Interviewer: A leucine sits among the acidic and polar side chains of this site, offering a binder a hydrophobic foothold. The target is a MafI family immunity protein from Pseudoalteromonas, and the design is a helical minibinder of 93 residues.

The target sequence is: MNYFEAVCTFAEFGIDRDNAIQVMLNNTVQVGAYTLSVTTFKAVLLRAIDDEIDVSDLELWATVLLQREEYDVGELEGCLYALSDPELMGGIDKVKLTRLVALLD

The starting design is: SREEVERLKRVAQRLIRLLRRELSKAIRRNDSAAFRSIKAVLLVAFEIIAKVLTLNGVSESVIEYLRDISEGAKTIDDVEAAADELERVFDQQ

Here is the predicted structure of the unmutated complex.
Amino acid sequence: MNYFEAVCTFAEFGIDRDNAIQVMLNNTVQVGAYTLSVTTFKAVLLRAIDDEIDVSDLELWATVLLQREEYDVGELEGCLYALSDPELMGGIDKVKLTRLVALLD
Amino acid sequence: SREEVERLKRVAQRLIRLLRRELSKAIRRNDSAAFRSIKAVLLVAFEIIAKVLTLNGVSESVIEYLRDISEGAKTIDDVEAAADELERVFDQQ
Repeated sequence: MNYFEAVCTFAEFGIDRDNAIQVMLNNTVQVGAYTLSVTTFKAVLLRAIDDEIDVSDLELWATVLLQREEYDVGELEGCLYALSDPELMGGIDKVKLTRLVALLD
Repeated sequence: SREEVERLKRVAQRLIRLLRRELSKAIRRNDSAAFRSIKAVLLVAFEIIAKVLTLNGVSESVIEYLRDISEGAKTIDDVEAAADELERVFDQQ
């Protein structure tokens, strides 16, 4: 996969997202290359609620989206911060994910 | 700046805890299929730690050593060994 494919794949929780990390680390950062939409954020959370994604994988996902300069996360910063530090919420479970999705409606 | 270094240190600490948690689960469960996802955590932890080391003036040879063992990890045991070295160097910061 090329660099821009990797940036998109990781943010969208796509197939081969583990390889996407390695690709991004081996290339020069393109600041602001990807804007995370509320629609994409909600879709990932709904997949976790539906057991298509392991809830435990959201911590790394949120951390990368917050820390890497490719990502403009806009209004989602607070939600991602909560996911990146699950101790702030007393752990992450499907009830809490469902509440986050509802707040963004 | 000192504020940026302290922020990155907190991120690194969370990533190290996540990495150790995932390693423990994989080892207890004898789950070699978890290797790719756990290596992803290792590589992100290395990236953040490397930024801290750079800002603190740690030599490029140390950073390159940590990069080599992190990227070169092929097994869960390799990831655990790399995590040990990342944490050892990071704790000196």

How do they meet?

Designer: That leucine is the target's L60, which touches binder L18 on helix 1 and V44 on helix 2. Helix 1 also meets target E59, T63 and Q67, while helix 2 runs past target D18, I21 and L25. All structures and outcomes here are computed predictions, with nothing measured in an experiment.

Interviewer: What does R36P, on binder helix 2, do?

Designer: Predicted binding is improved, and this variant becomes the running best. The arginine forms a salt bridge with target D16, whereas proline rests against target D18. A compact side chain may suit this spot better than a long, flexible one, even at the cost of a charge pair.

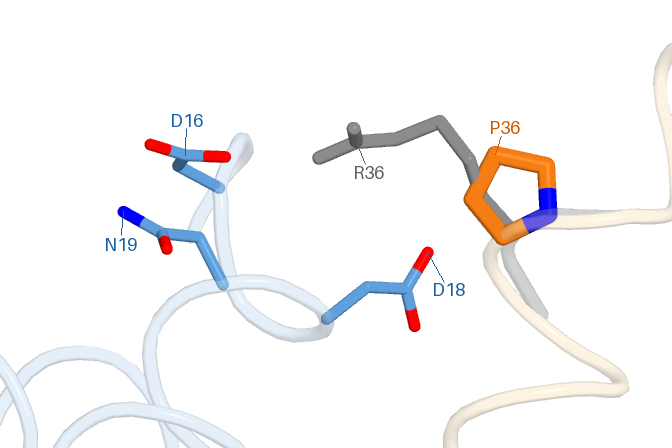
Binder mutation R36P beside target D16, D18 and N19, with the old side chain gray, the new one orange and target residues blue. The close-ups each come from a single predicted structure, whose polar contacts are dashed; the text goes by what most predictions agree on, which may be fewer bonds.

Interviewer: And S37W+L43F, on the same helix?

Designer: That variant is predicted to bind far worse and is set aside. Binder S37 only grazes target D18, while tryptophan reaches target F10, R17 and L60. At binder position 43, phenylalanine trades leucine's contact with target Q22 for L25. The rings may be too bulky for the helix to sit well, though either mutation could be responsible.

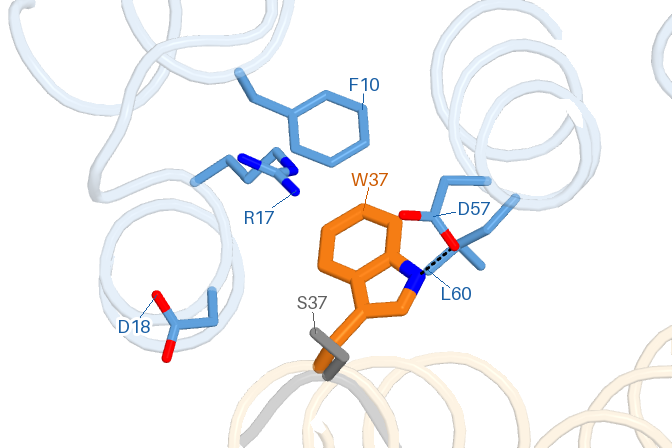
Binder mutation S37W with target F10, R17, D18, D57 and L60.

Interviewer: How about reversing charges on helix 1 with E22K+R29E?

Designer: It is predicted to bind better, so both mutations carry forward. Lysine keeps the hydrogen bond that glutamate makes to target S56, packs against that serine and adds a salt bridge to target D57. Elsewhere, binder S37 gains a hydrogen bond to D57, and binder V41 settles against target L60. Position 29 has no lasting target contact either way. A positive charge facing an acidic patch is the likelier explanation, but no variant isolates it.

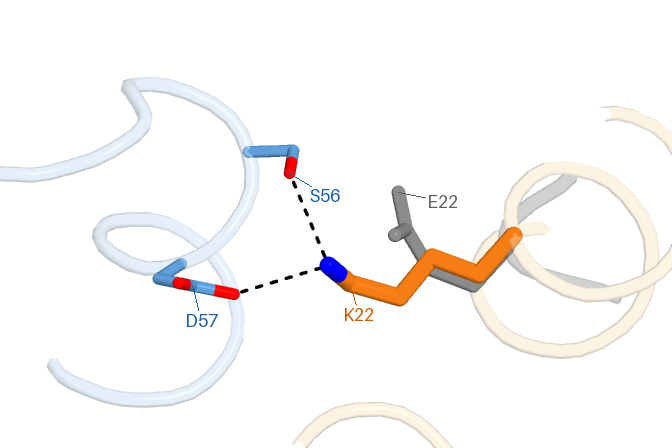
Binder mutation E22K with target S56 and D57.

Interviewer: What happens with K74E, in a binder loop?

Designer: Predicted binding is essentially unchanged, and K74 stays. Neither side chain engages the target steadily. Elsewhere, binder R17 gains a salt bridge to target E87, while binder R14 loses its hydrogen bond to the backbone of target S84, and binder K22 stops packing against target S56.

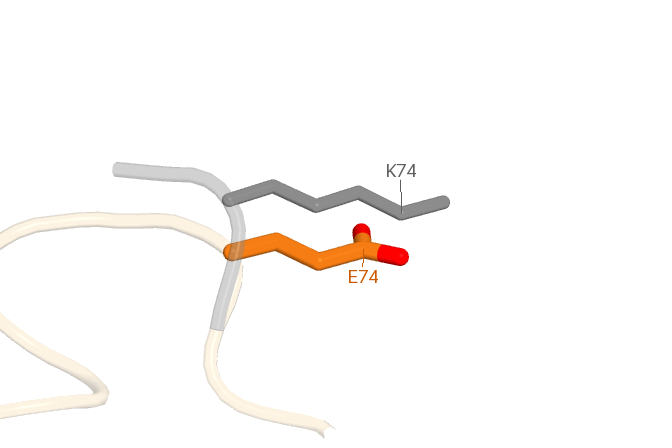
Binder mutation K74E, with no target residue close enough to draw.

Interviewer: What about A40T, on helix 2?

Designer: It makes little difference to predicted binding, so the running best keeps alanine. A40 lightly brushes target D18, I21 and L60. Threonine hydrogen bonds to D18 and packs against the other two, but binder K22 loses its packing with target S56, and binder S37 its bond to target D57. The gains and losses may cancel.

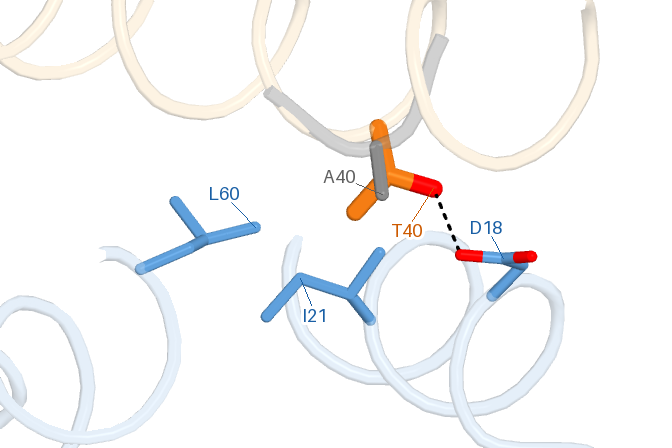
Binder mutation A40T with target D18, I21 and L60.

Interviewer: How does V41I+L43F fare, also on helix 2?

Designer: Predicted binding is sharply reduced, and neither mutation is kept. Isoleucine lies against target L60 just as valine does. At binder position 43, leucine touches target I21 and Q22, whereas phenylalanine touches Q22 and L25. The bond from binder S37 to target D57 also goes. Both variants containing L43F fare badly, which casts suspicion on that ring, although it never appears alone.

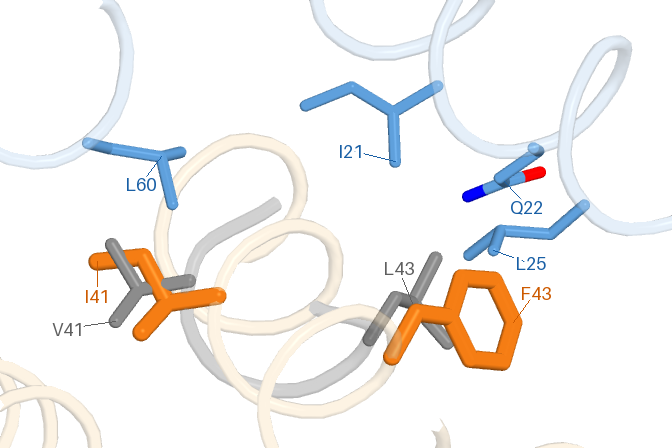
Binder mutations V41I+L43F with target I21, Q22, L25 and L60.

Interviewer: And A40F?

Designer: It is predicted to bind much worse, so alanine remains. In place of alanine's glancing contacts, the ring presses against target F10, I21 and L60. Meanwhile binder L18 comes off L60, binder K22 loses its packing with target S56, and binder S37 its bond to target D57. Since threonine is tolerated, the likely trouble is size: a large ring may wedge the surfaces apart.

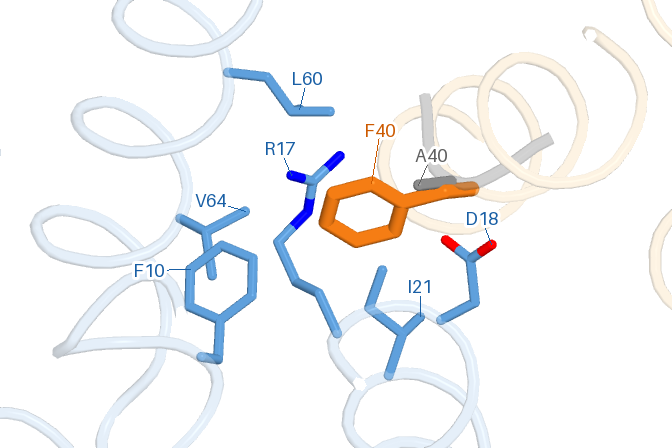
Binder mutation A40F among target residues including F10, I21 and L60.

Interviewer: What comes of L15Y+L18F, on helix 1?

Designer: Predicted binding is greatly reduced, and both leucines stay. In the running best, binder L15 rests on target T63, and binder L18 on target E59 and L60. The variant cannot be placed reliably on the target, so there are no new contacts to interpret. Aromatic rings may crowd this face, but their separate effects are unknown.

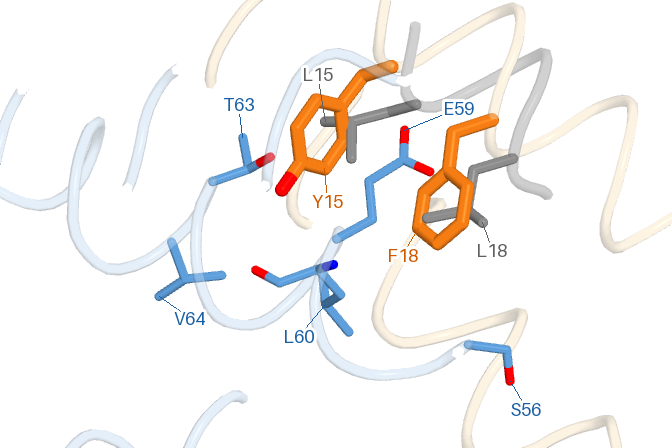
Binder mutations L15Y+L18F with target residues including E59, L60 and T63.

Interviewer: What does E71W do, on helix 3?

Designer: This variant is predicted to bind better and becomes the running best. Glutamate scarcely reaches target N26, while tryptophan lies across target Q22, L25 and N26. Its broad ring plausibly shields the leucine from water and packs well with the neighbouring amides. The gain comes even though binder K22 no longer packs against target S56 and binder S37 loses its bond to target D57.

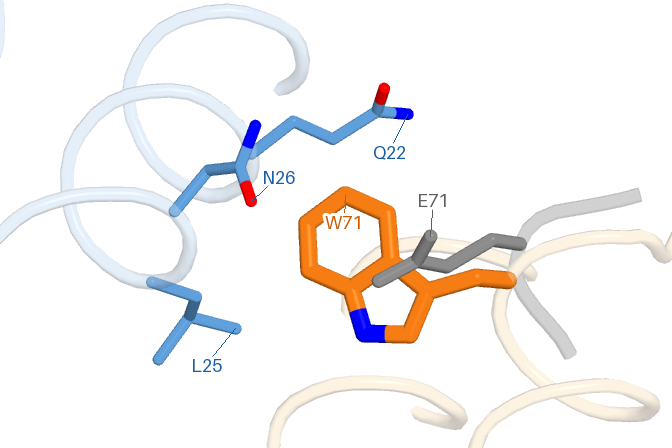
Binder mutation E71W with target Q22, L25 and N26.

Interviewer: How about L8A+W71N, on helices 1 and 3?

Designer: Predicted binding is reduced, so the running best stands. Asparagine gives up the tryptophan's hold on target Q22, L25 and N26. Alanine loses the faint touch of binder L8 on target Q67, and binder R7 loses its hydrogen bond to that glutamine. Either mutation could contribute.

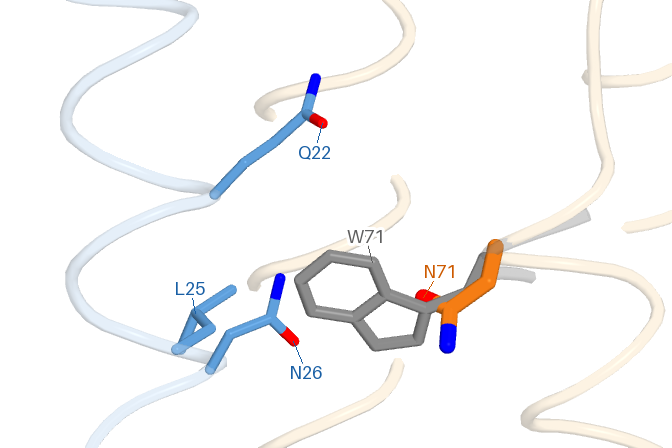
Binder mutation W71N with target Q22, L25 and N26.

Interviewer: And V11N, on helix 1?

Designer: It is predicted to bind worse, and valine is retained. Valine packs against target Q67, while asparagine hydrogen bonds to it. An amide must shed water to enter an interface, and the new bond may not repay that cost along with the lost packing.

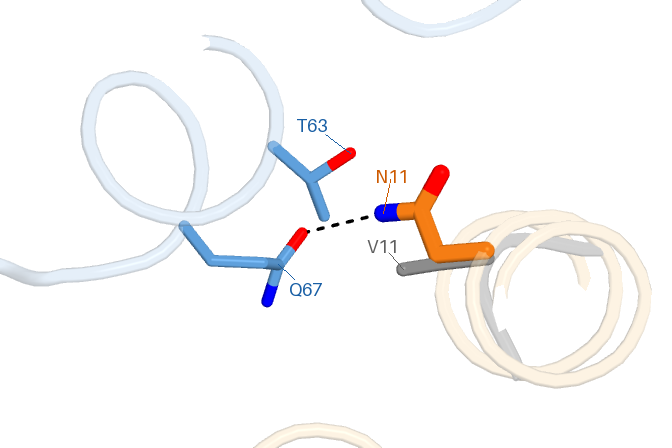
Binder mutation V11N with target T63 and Q67.

Interviewer: What happens with A40S+W71E?

Designer: Predicted binding is about the same, and neither mutation carries forward. Serine exchanges alanine's packing against target I21 for a hydrogen bond to target D18. Glutamate leaves the patch that tryptophan covers and only skims target N26. Given the earlier gain from E71W, serine may be making up for a loss. However, threonine's similar bond brings no net benefit, so the contacts don't settle this.

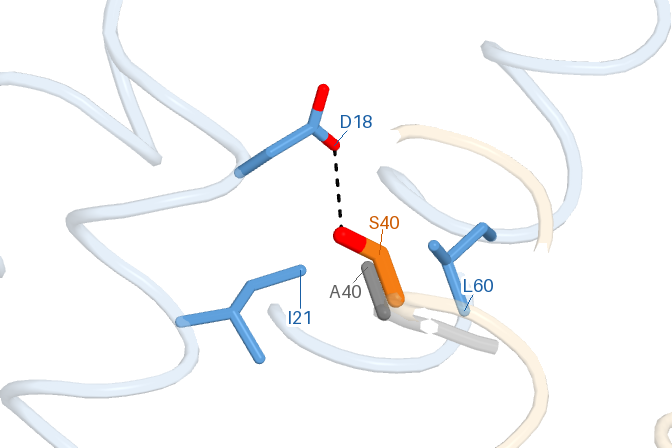
Binder mutation A40S with target D18, I21 and L60.

Interviewer: What about P36S, on helix 2?

Designer: Predicted binding is effectively unchanged, and proline stays. Serine sits against target D18 as proline does and adds a hydrogen bond to it. This suggests that the advantage over arginine comes from being small and close to D18, with no special need for proline's rigid ring.

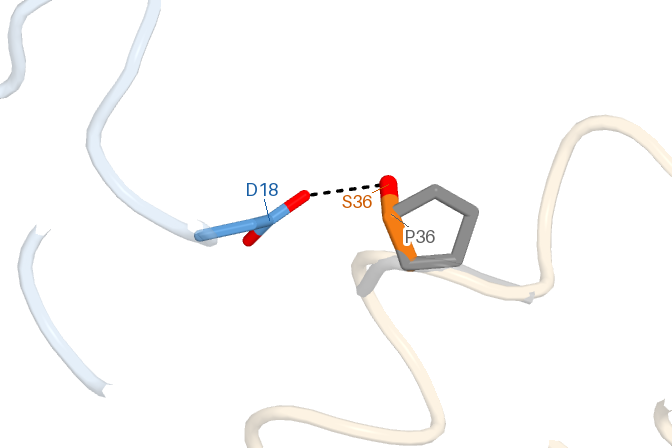
Binder mutation P36S with target D18.

Interviewer: How does R10G fare, on helix 1?

Designer: The variant is predicted to bind about as well, and the running best keeps R10. Neither residue has a stable contact with the target. Glycine tends to loosen helices, but no penalty is apparent here.

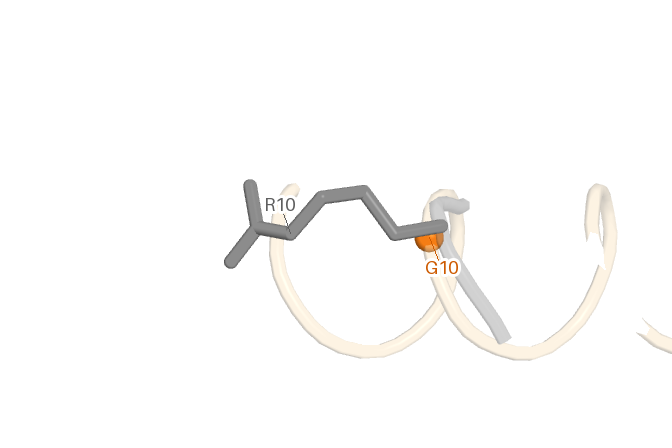
Binder mutation R10G, with no target residue near enough to show.

Interviewer: And S24A, on the same helix?

Designer: Predicted binding holds level, so S24 remains. Alanine generally favors a helix more than serine does, but neither maintains contact with the target from this position.

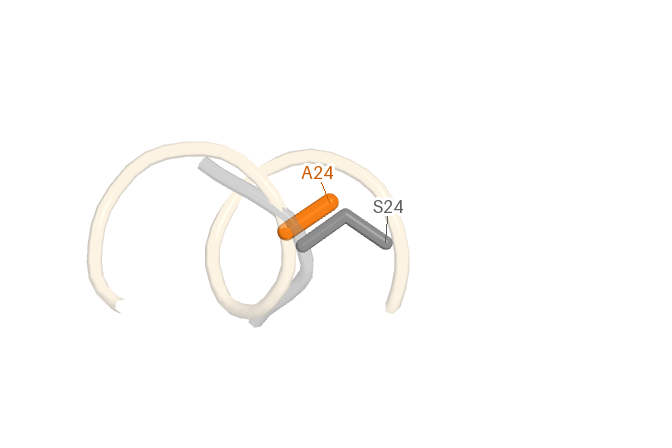
Binder mutation S24A, with no target residue within drawing range.

Interviewer: What does E29D+G72S do, on helices 1 and 3?

Designer: It leaves predicted binding about unchanged and is not adopted. One mutation shortens an acidic side chain and the other adds a small polar one, with no persistent target contact before or after. Binder R14 loses its hydrogen bond to the backbone of target S84, at no evident cost.

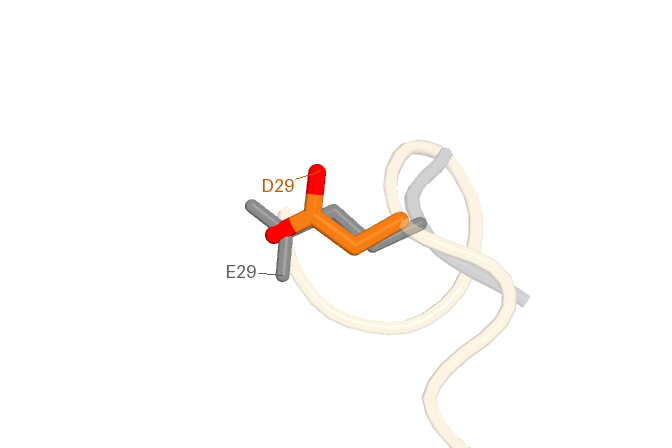
Binder mutation E29D, with no target residue close enough to appear.

Interviewer: Which design is best overall?

Designer: The one carrying E22K+R29E+R36P+E71W. It is predicted to bind far better than the start, and its interface is modelled with confidence.

Its sequence is: SREEVERLKRVAQRLIRLLRRKLSKAIRENDSAAFPSIKAVLLVAFEIIAKVLTLNGVSESVIEYLRDISWGAKTIDDVEAAADELERVFDQQ

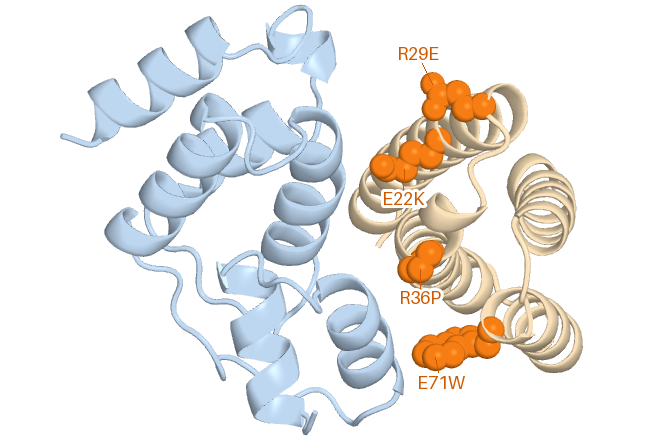
The whole final complex, with the target pale blue, the binder pale orange and side chains that differ from the start as orange spheres.

Interviewer: So what does this target want from a binder?

Designer: The predictions favor a centre of modestly sized aliphatic side chains. Binder L18, V41 and V44 cover target L60, binder L15 meets target T63, and binder L43 meets target Q22. Binder V11 and I48 lie against target Q67, where valine's packing is preferred to asparagine's hydrogen bond. Near target D18 and I21, small residues suit the binder: proline or serine at 36, and alanine or threonine at 40.

Around that centre, the favored design answers acidic residues with positive charges, pairing binder R21 with target E59 and binder K22 with target D57. A large aromatic side chain helps predicted binding at binder position 71, over target Q22, L25 and N26, while mutations confined to positions off the interface make little difference.

The main thing to avoid is bulk on the contact faces of helices 1 and 2. Phenylalanine at binder position 40 is strongly disfavored by itself, and every paired variant with an aromatic ring at 15, 18, 37 or 43 is predicted to bind far worse.